A nanobody against a tetratricopeptide repeat protein

The target was a tetratricopeptide repeat group 5 domain-containing protein, with this sequence: MTTPEWEARLAAVWASIDERDATDFRQAITDVTAELPDGDPDGTFERAAAFDSTGSSDLAIPLYERALAAGLTGERRRRAVIQMASSLRNLGRSPESVALLTVELAAGSDHLDDAVKTVLALALTDVGREREAVAIAVGALARHLPRYQRSMANYARLLVESDIEEEPESPMRTLSPSHPDPSAEV

The starting binder was a nanobody of 122 residues: QVQLQESGGGLVQAGGSLRLSCAVSGSSFTVLFYDWYRQAPGKQRELVASLGTLGFTDYADSVKGRFTITRDNAKNTVYLQMNSLKPEDTAVYYCHALVVFSRGRLTSEDYWGQGTQVTVSS

Predicted complex (target, then binder):
Amino acid sequence: MTTPEWEARLAAVWASIDERDATDFRQAITDVTAELPDGDPDGTFERAAAFDSTGSSDLAIPLYERALAAGLTGERRRRAVIQMASSLRNLGRSPESVALLTVELAAGSDHLDDAVKTVLALALTDVGREREAVAIAVGALARHLPRYQRSMANYARLLVESDIEEEPESPMRTLSPSHPDPSAEV
Amino acid sequence: QVQLQESGGGLVQAGGSLRLSCAVSGSSFTVLFYDWYRQAPGKQRELVASLGTLGFTDYADSVKGRFTITRDNAKNTVYLQMNSLKPEDTAVYYCHALVVFSRGRLTSEDYWGQGTQVTVSS
């Protein structure tokens, strides 16, 4: 568990990122996190983020994995998943990014949901699922619009839903494909 | 590490039905996407149906309303139900899956089945 005093020192180091070269910045984060017990997940997360923020996505990913495996919780856990998924994208590993963010989106709800959806949309685009990506991105954007919130949310949903809820009737011209989306009726 | 095994192809009269199956076997994997492709003689391989991680399905225009892609996650199996078959549906049908492994590190790989022949006689 971190203290408010430690968090304040960490924040001061982060605020200095543009004033230091990458090596000095990563060392400053290492020094502050060394105050925590060895293997502490919060410290491990902050070291991962330091590599990530200084252009070393390849070094950040194993540290994010380690922090998560060590039982990282709270907002840092959410951020670790999002930031690791973004680092995976940077390295051309977008299928793994999609896998991580799909699980995370199903796991819960908080103020970072739109960040999860935004990175997922980018990763889906990278793997050739652009229609799904647009649906997720527009759906996430809808609640932030000054108008059209309901209509845009509905259009986003309809972009990827099939009309499988049509009544089964003998003279059907088009049979909607079955879709496993958790859909409302359309 | 992972193998795709297709089944269900064969000879069928026009207007008939077939169900193709593709089972993904292996350990410590998750399938992100299942696709069915087909290739008729002298033609390019084309996407027929796709099933994504969020359950989104997509179909080639030529098969909409006749073909349905579904999955059984417990068996890691995808199905293609093909109804109202036409002679132009004659092709080798291939299963494709994008698979993620989580053994210590995340990795991903595309896998293809060997193909199964579907022949629709007039």

The starting design had no well-defined position on the target, so none of its contacts could be trusted. All structures and binding outcomes here were computed, not measured. Each step mutated the best design so far, called the reference, and was compared with it. Numbering runs sequentially along each chain and follows no antibody scheme.

1. Y59F removed a hydroxyl from the binder's CDR2, and S108T added a methyl group in CDR3. Neither original residue had a known partner. With these mutations, the predicted interaction was undermined. The variant also lacked a reliable placement, leaving no contacts to explain the loss, and it was dropped.

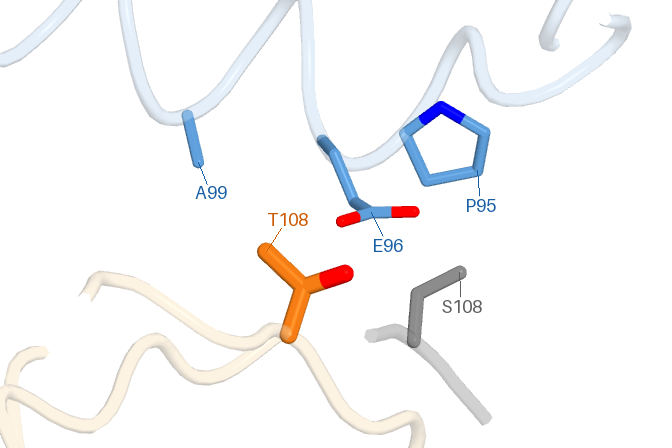
S108T near target P95, E96 and A99, with the old side chain gray, the new one orange and target residues blue, as in all close-ups. Throughout, dashed lines are the polar contacts of just the one model drawn; the discussion ignores those that don't recur across predictions.

2. L32W put a large indole into CDR1, while Y59L replaced a CDR2 ring with an aliphatic chain. The old residues had no established contacts. The predicted effect on binding was unfavorable. The binder's position remained uncertain, so neither mutation could be singled out, and both were discarded.

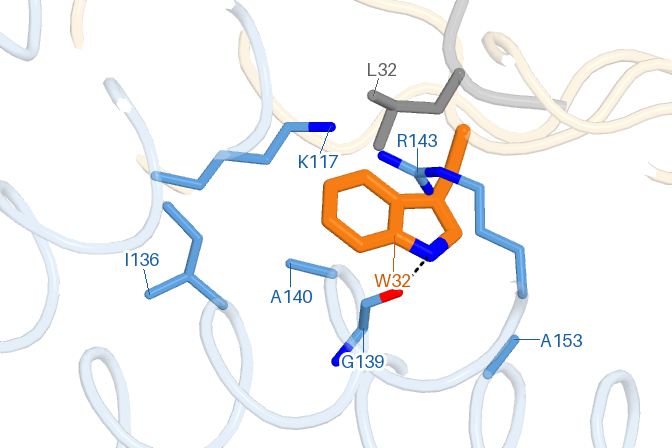
L32W with target I136, A140 and R143, the old binder laid onto the new pose.

3. F33L exchanged an aromatic CDR1 residue, with no known partner, for a smaller hydrophobe. Once it was introduced, the nanobody became a weaker binder in the prediction. No dependable interface emerged to show why, and F33 stayed.

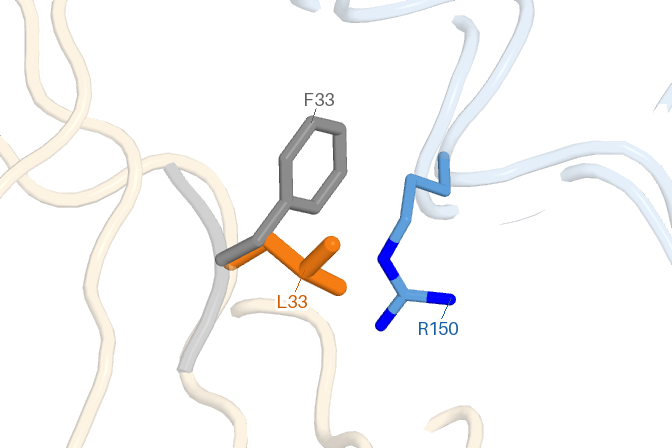
F33L with target R150, the old binder laid onto the new pose.

4. L54E in CDR2 and T107E in CDR3 placed carboxylates at two uncharged positions whose contacts were unknown. The pair weakened predicted binding and was set aside. The target is acidic overall, so repulsion was conceivable, but the still unsettled pose could not confirm it.

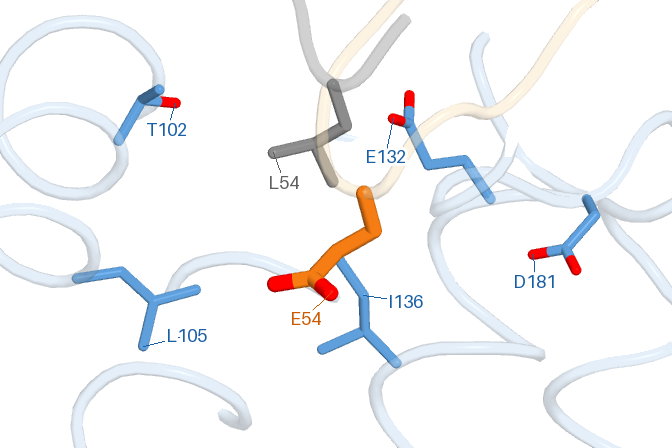
L54E near target T102, E132 and I136.

5. D35S removed a charge from CDR1, and L98V shortened a CDR3 hydrophobe. Neither old side chain had an assignable contact. The prediction flagged a possible affinity loss. With the docking still ambiguous, the cause was unclear, and the reference was unchanged.

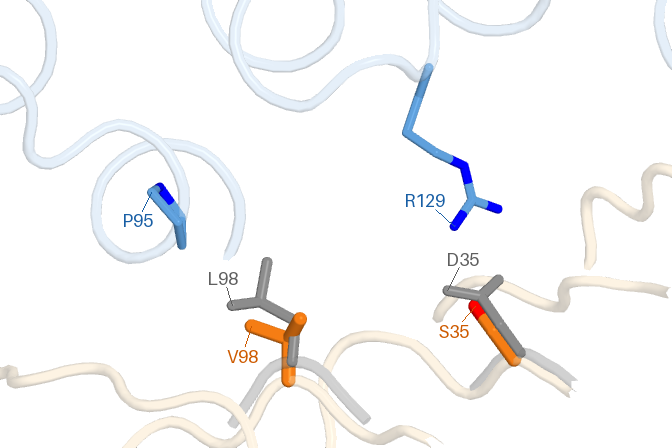
L98V and D35S near target P95 and R129.

6. G104A added a methyl group to a CDR3 glycine with no known target neighbor. Per the model, binding moved downward. Glycine permits turns that alanine resists, although no trustworthy structure showed whether that mattered here. The glycine was retained.

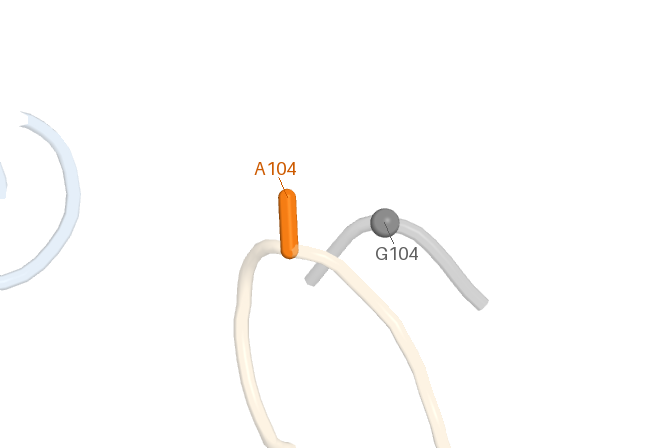
G104A, the old binder laid onto the new pose, with no target residue close enough to draw.

7. T57S trimmed a CDR2 side chain, and L106Y put a phenol ring into CDR3. Contacts for both original residues were undefined. Due to this pair, the modelled interaction was undermined. The binder again found no clear resting place, so the loss went unexplained and the starting design remained the reference.

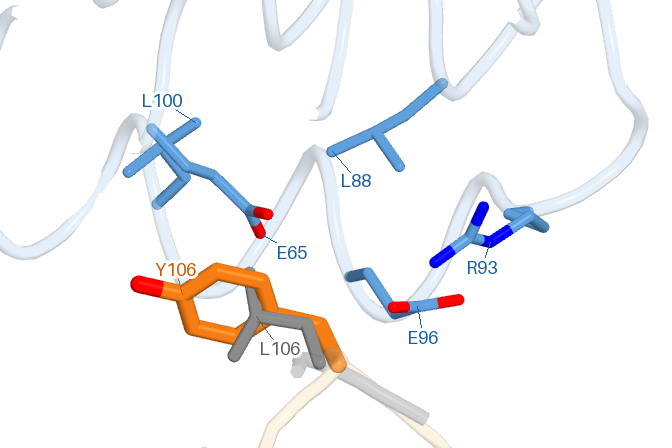
L106Y near target E65, R93 and E96.

8. T107S and S108H altered adjacent CDR3 residues, neither with an identified partner. Their predicted effect on binding was favorable, and the variant became the reference. A defined pose now appeared, in which binder H108 rested against target P95 and hydrogen-bonded to E96, while binder S107 only grazed E96. An imidazole can both cover a proline ring and donate a hydrogen bond to a carboxylate, which plausibly suited this spot, though this step could not separate the two mutations.

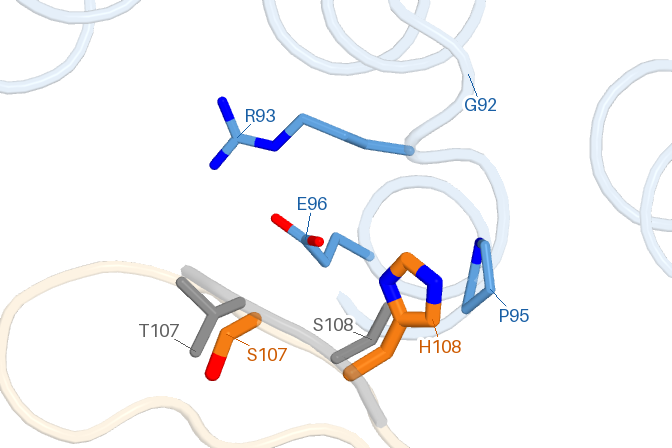
S108H and T107S near target R93, P95 and E96.

9. L32I moved the branch point of a CDR1 side chain that, in the new reference, lay against target P95, V98 and A99. Once it was introduced, the nanobody became a tighter binder in the model, and the mutation was carried forward. I32 kept V98 and A99 but left P95. The pose shifted, and binder L98 gained contact with target V127. The benefit probably came from better seating across this nonpolar surface as a whole.

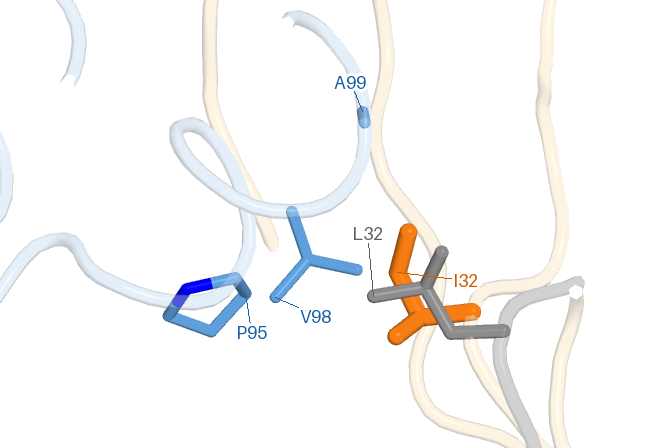
L32I near target P95, V98 and A99.

10. H108S restored the original serine in place of the CDR3 histidine, which now leaned on target R93 and P95 and hydrogen-bonded to E96. The mutation greatly weakened predicted binding and was rejected. The defined pose vanished although S107 was still present, isolating the histidine's importance. Serine can form hydrogen bonds, but it presumably lacked the reach and flat surface needed here.

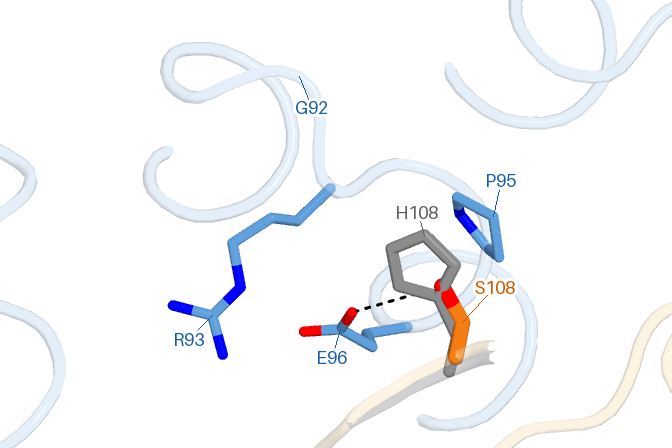
H108S near target R93, P95 and E96.

11. D58K reversed the charge of a CDR2 residue lying close to the similarly charged target D163. The prediction indicated little or no change in affinity. K58 found no lasting partner. Elsewhere, binder L106 gained a backbone hydrogen bond to target E65, while binder F33 and L98 both lost target V127. Any relief of repulsion may have been offset by the lost packing, and the reference kept D58.

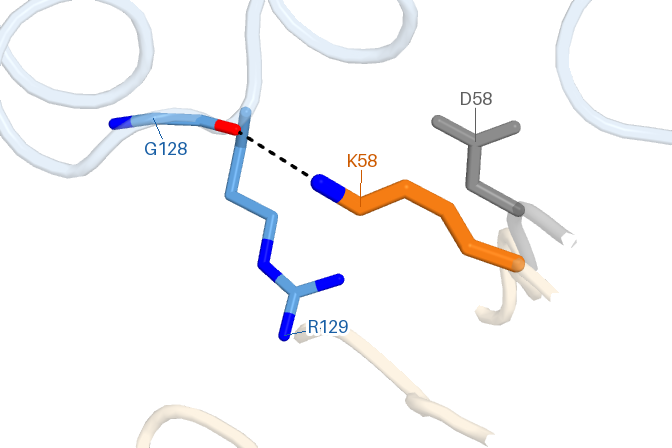
D58K near target G128 and R129.

12. R105P replaced a CDR3 arginine that only brushed target E65, while H108S removed the ring contacting target R93, P95 and E96. Per the model, binding moved sharply downward, and the binder no longer docked in a defined way. H108S alone had done the same, so the proline's share could not be judged. Neither was kept.

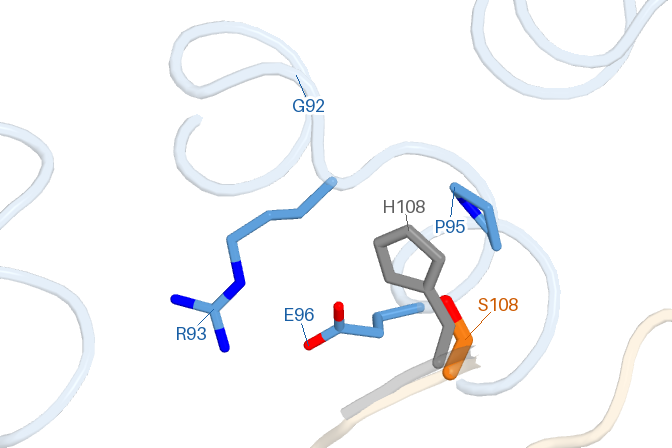
H108S with target R93, P95 and E96, the variant laid onto the earlier design's pose.

13. L98Y and V100R enlarged two CDR3 hydrophobes. Binder L98 had been nestled against target P95 and V127, and binder V100 against P95, E96 and A99. Due to these mutations, the predicted interaction was severely undermined. The placement became unreliable and the variant was dropped. A bulky ring and a long charged chain probably fitted this close, largely nonpolar patch poorly, even with E96 nearby, but either could have been responsible.

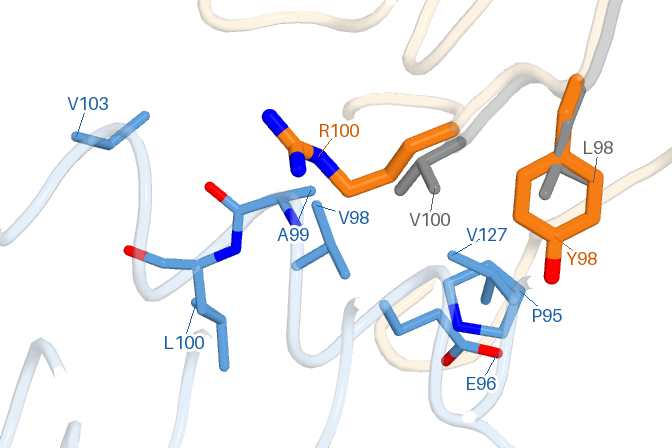
V100R and L98Y with target P95, E96, A99 and V127, the variant laid onto the earlier design's pose.

14. R105P was tried alone, again replacing the arginine at the fringe of target E65. Its predicted effect on binding was unfavorable, and R105 stayed. The proline also just skimmed E65, so direct contacts explained little, but the pose shifted. Proline may have constrained the loop awkwardly, or the positive charge may have been useful near an acidic residue.

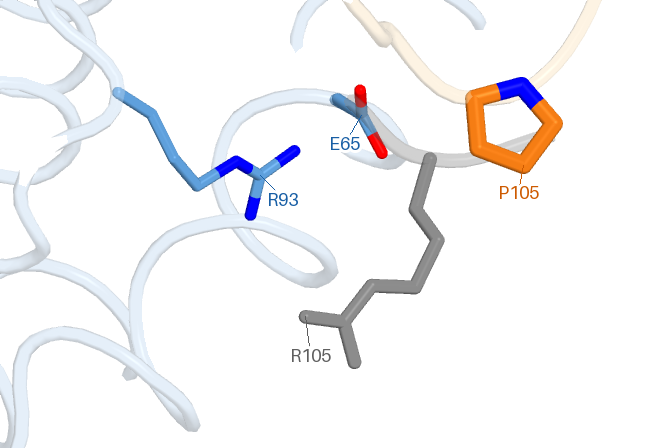
R105P near target E65 and R93.

15. F56Y added a hydroxyl to a CDR2 ring that lay against target E132 and V160, with a backbone hydrogen bond to R129. H108D substituted an acid for the histidine at target R93, P95 and E96. Once both were introduced, the nanobody became a much weaker binder in the model, lost its defined pose and was discarded. Aspartate lacks the ring and would likely repel E96, consistent with the loss seen for serine. The effect of F56Y itself remained unknown.

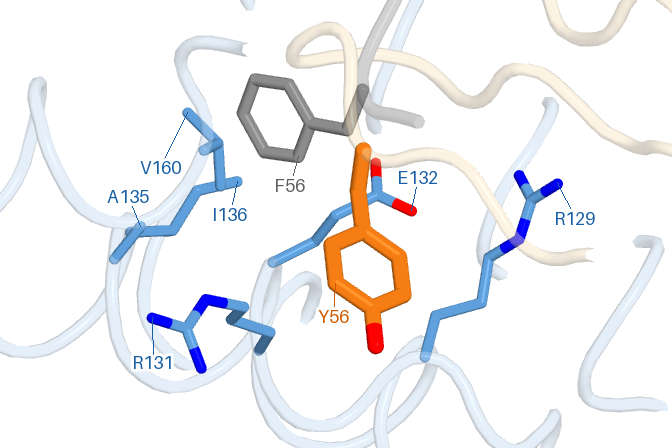
F56Y near target R129, E132 and V160.

16. F33I replaced a CDR1 ring touching target V127 and R129, and T53V swapped a hydroxyl for a methyl on a CDR2 residue touching target T102. Together they greatly improved predicted binding, and the variant became the reference. Both new residues kept the same partners, so the contacts alone did not explain the gain. Isoleucine may have fitted more snugly, and valine may have avoided burying a hydroxyl, but neither was tested alone. Leucine at 33 had fared worse in step 3, albeit in a binder with no settled pose, so smaller size was no guarantee.

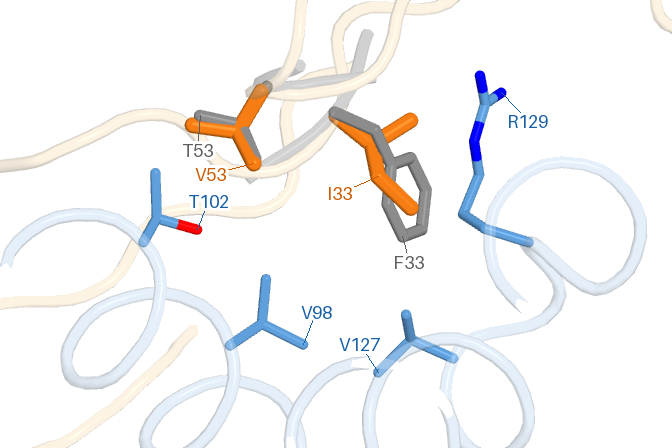
F33I and T53V near target V98, T102, V127 and R129.

The best design overall carried L32I, F33I, T53V, T107S and S108H: QVQLQESGGGLVQAGGSLRLSCAVSGSSFTVIIYDWYRQAPGKQRELVASLGVLGFTDYADSVKGRFTITRDNAKNTVYLQMNSLKPEDTAVYYCHALVVFSRGRLSHEDYWGQGTQVTVSS

It was predicted to bind far better than the start, although its modelled interface was only moderately certain.

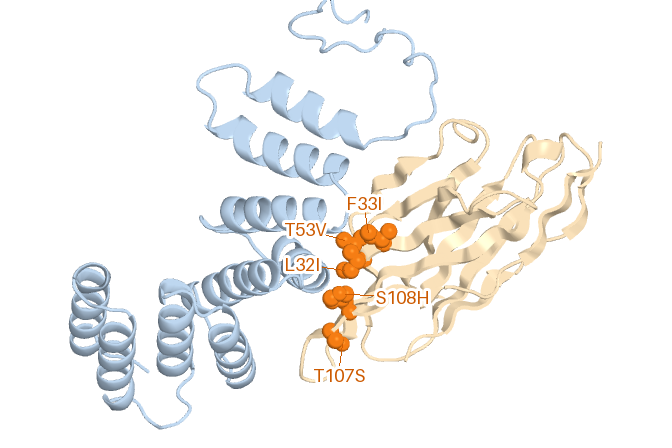
The whole final complex, with the target pale blue, the binder pale orange and side chains that differ from the start as orange spheres.

For this target, the predictions favored compact aliphatic side chains over a mostly helical surface. Binder I32 covered target V98 and A99, I33 met V127 and R129, V53 met T102, and L54 met I136. Binder L98 and V100 flanked target P95, reaching V127 and A99 respectively.

Polar contacts gathered around two target residues. At R129, binder S50 and the backbone of F56 made hydrogen bonds and D58 formed a salt bridge, while F56 also lay against target E132 and V160. At E96, binder L106 packed alongside, its backbone bonded to target R93, and binder H108 supplied a hydrogen bond while covering P95. That histidine was the best-supported requirement.

The predictions disfavored serine at binder position 108 and proline at 105. Less certainly, since the mutations were paired, they argued against an acid at 108 and against bulk or charge at 98 and 100. Lysine at 58 offered no predicted advantage.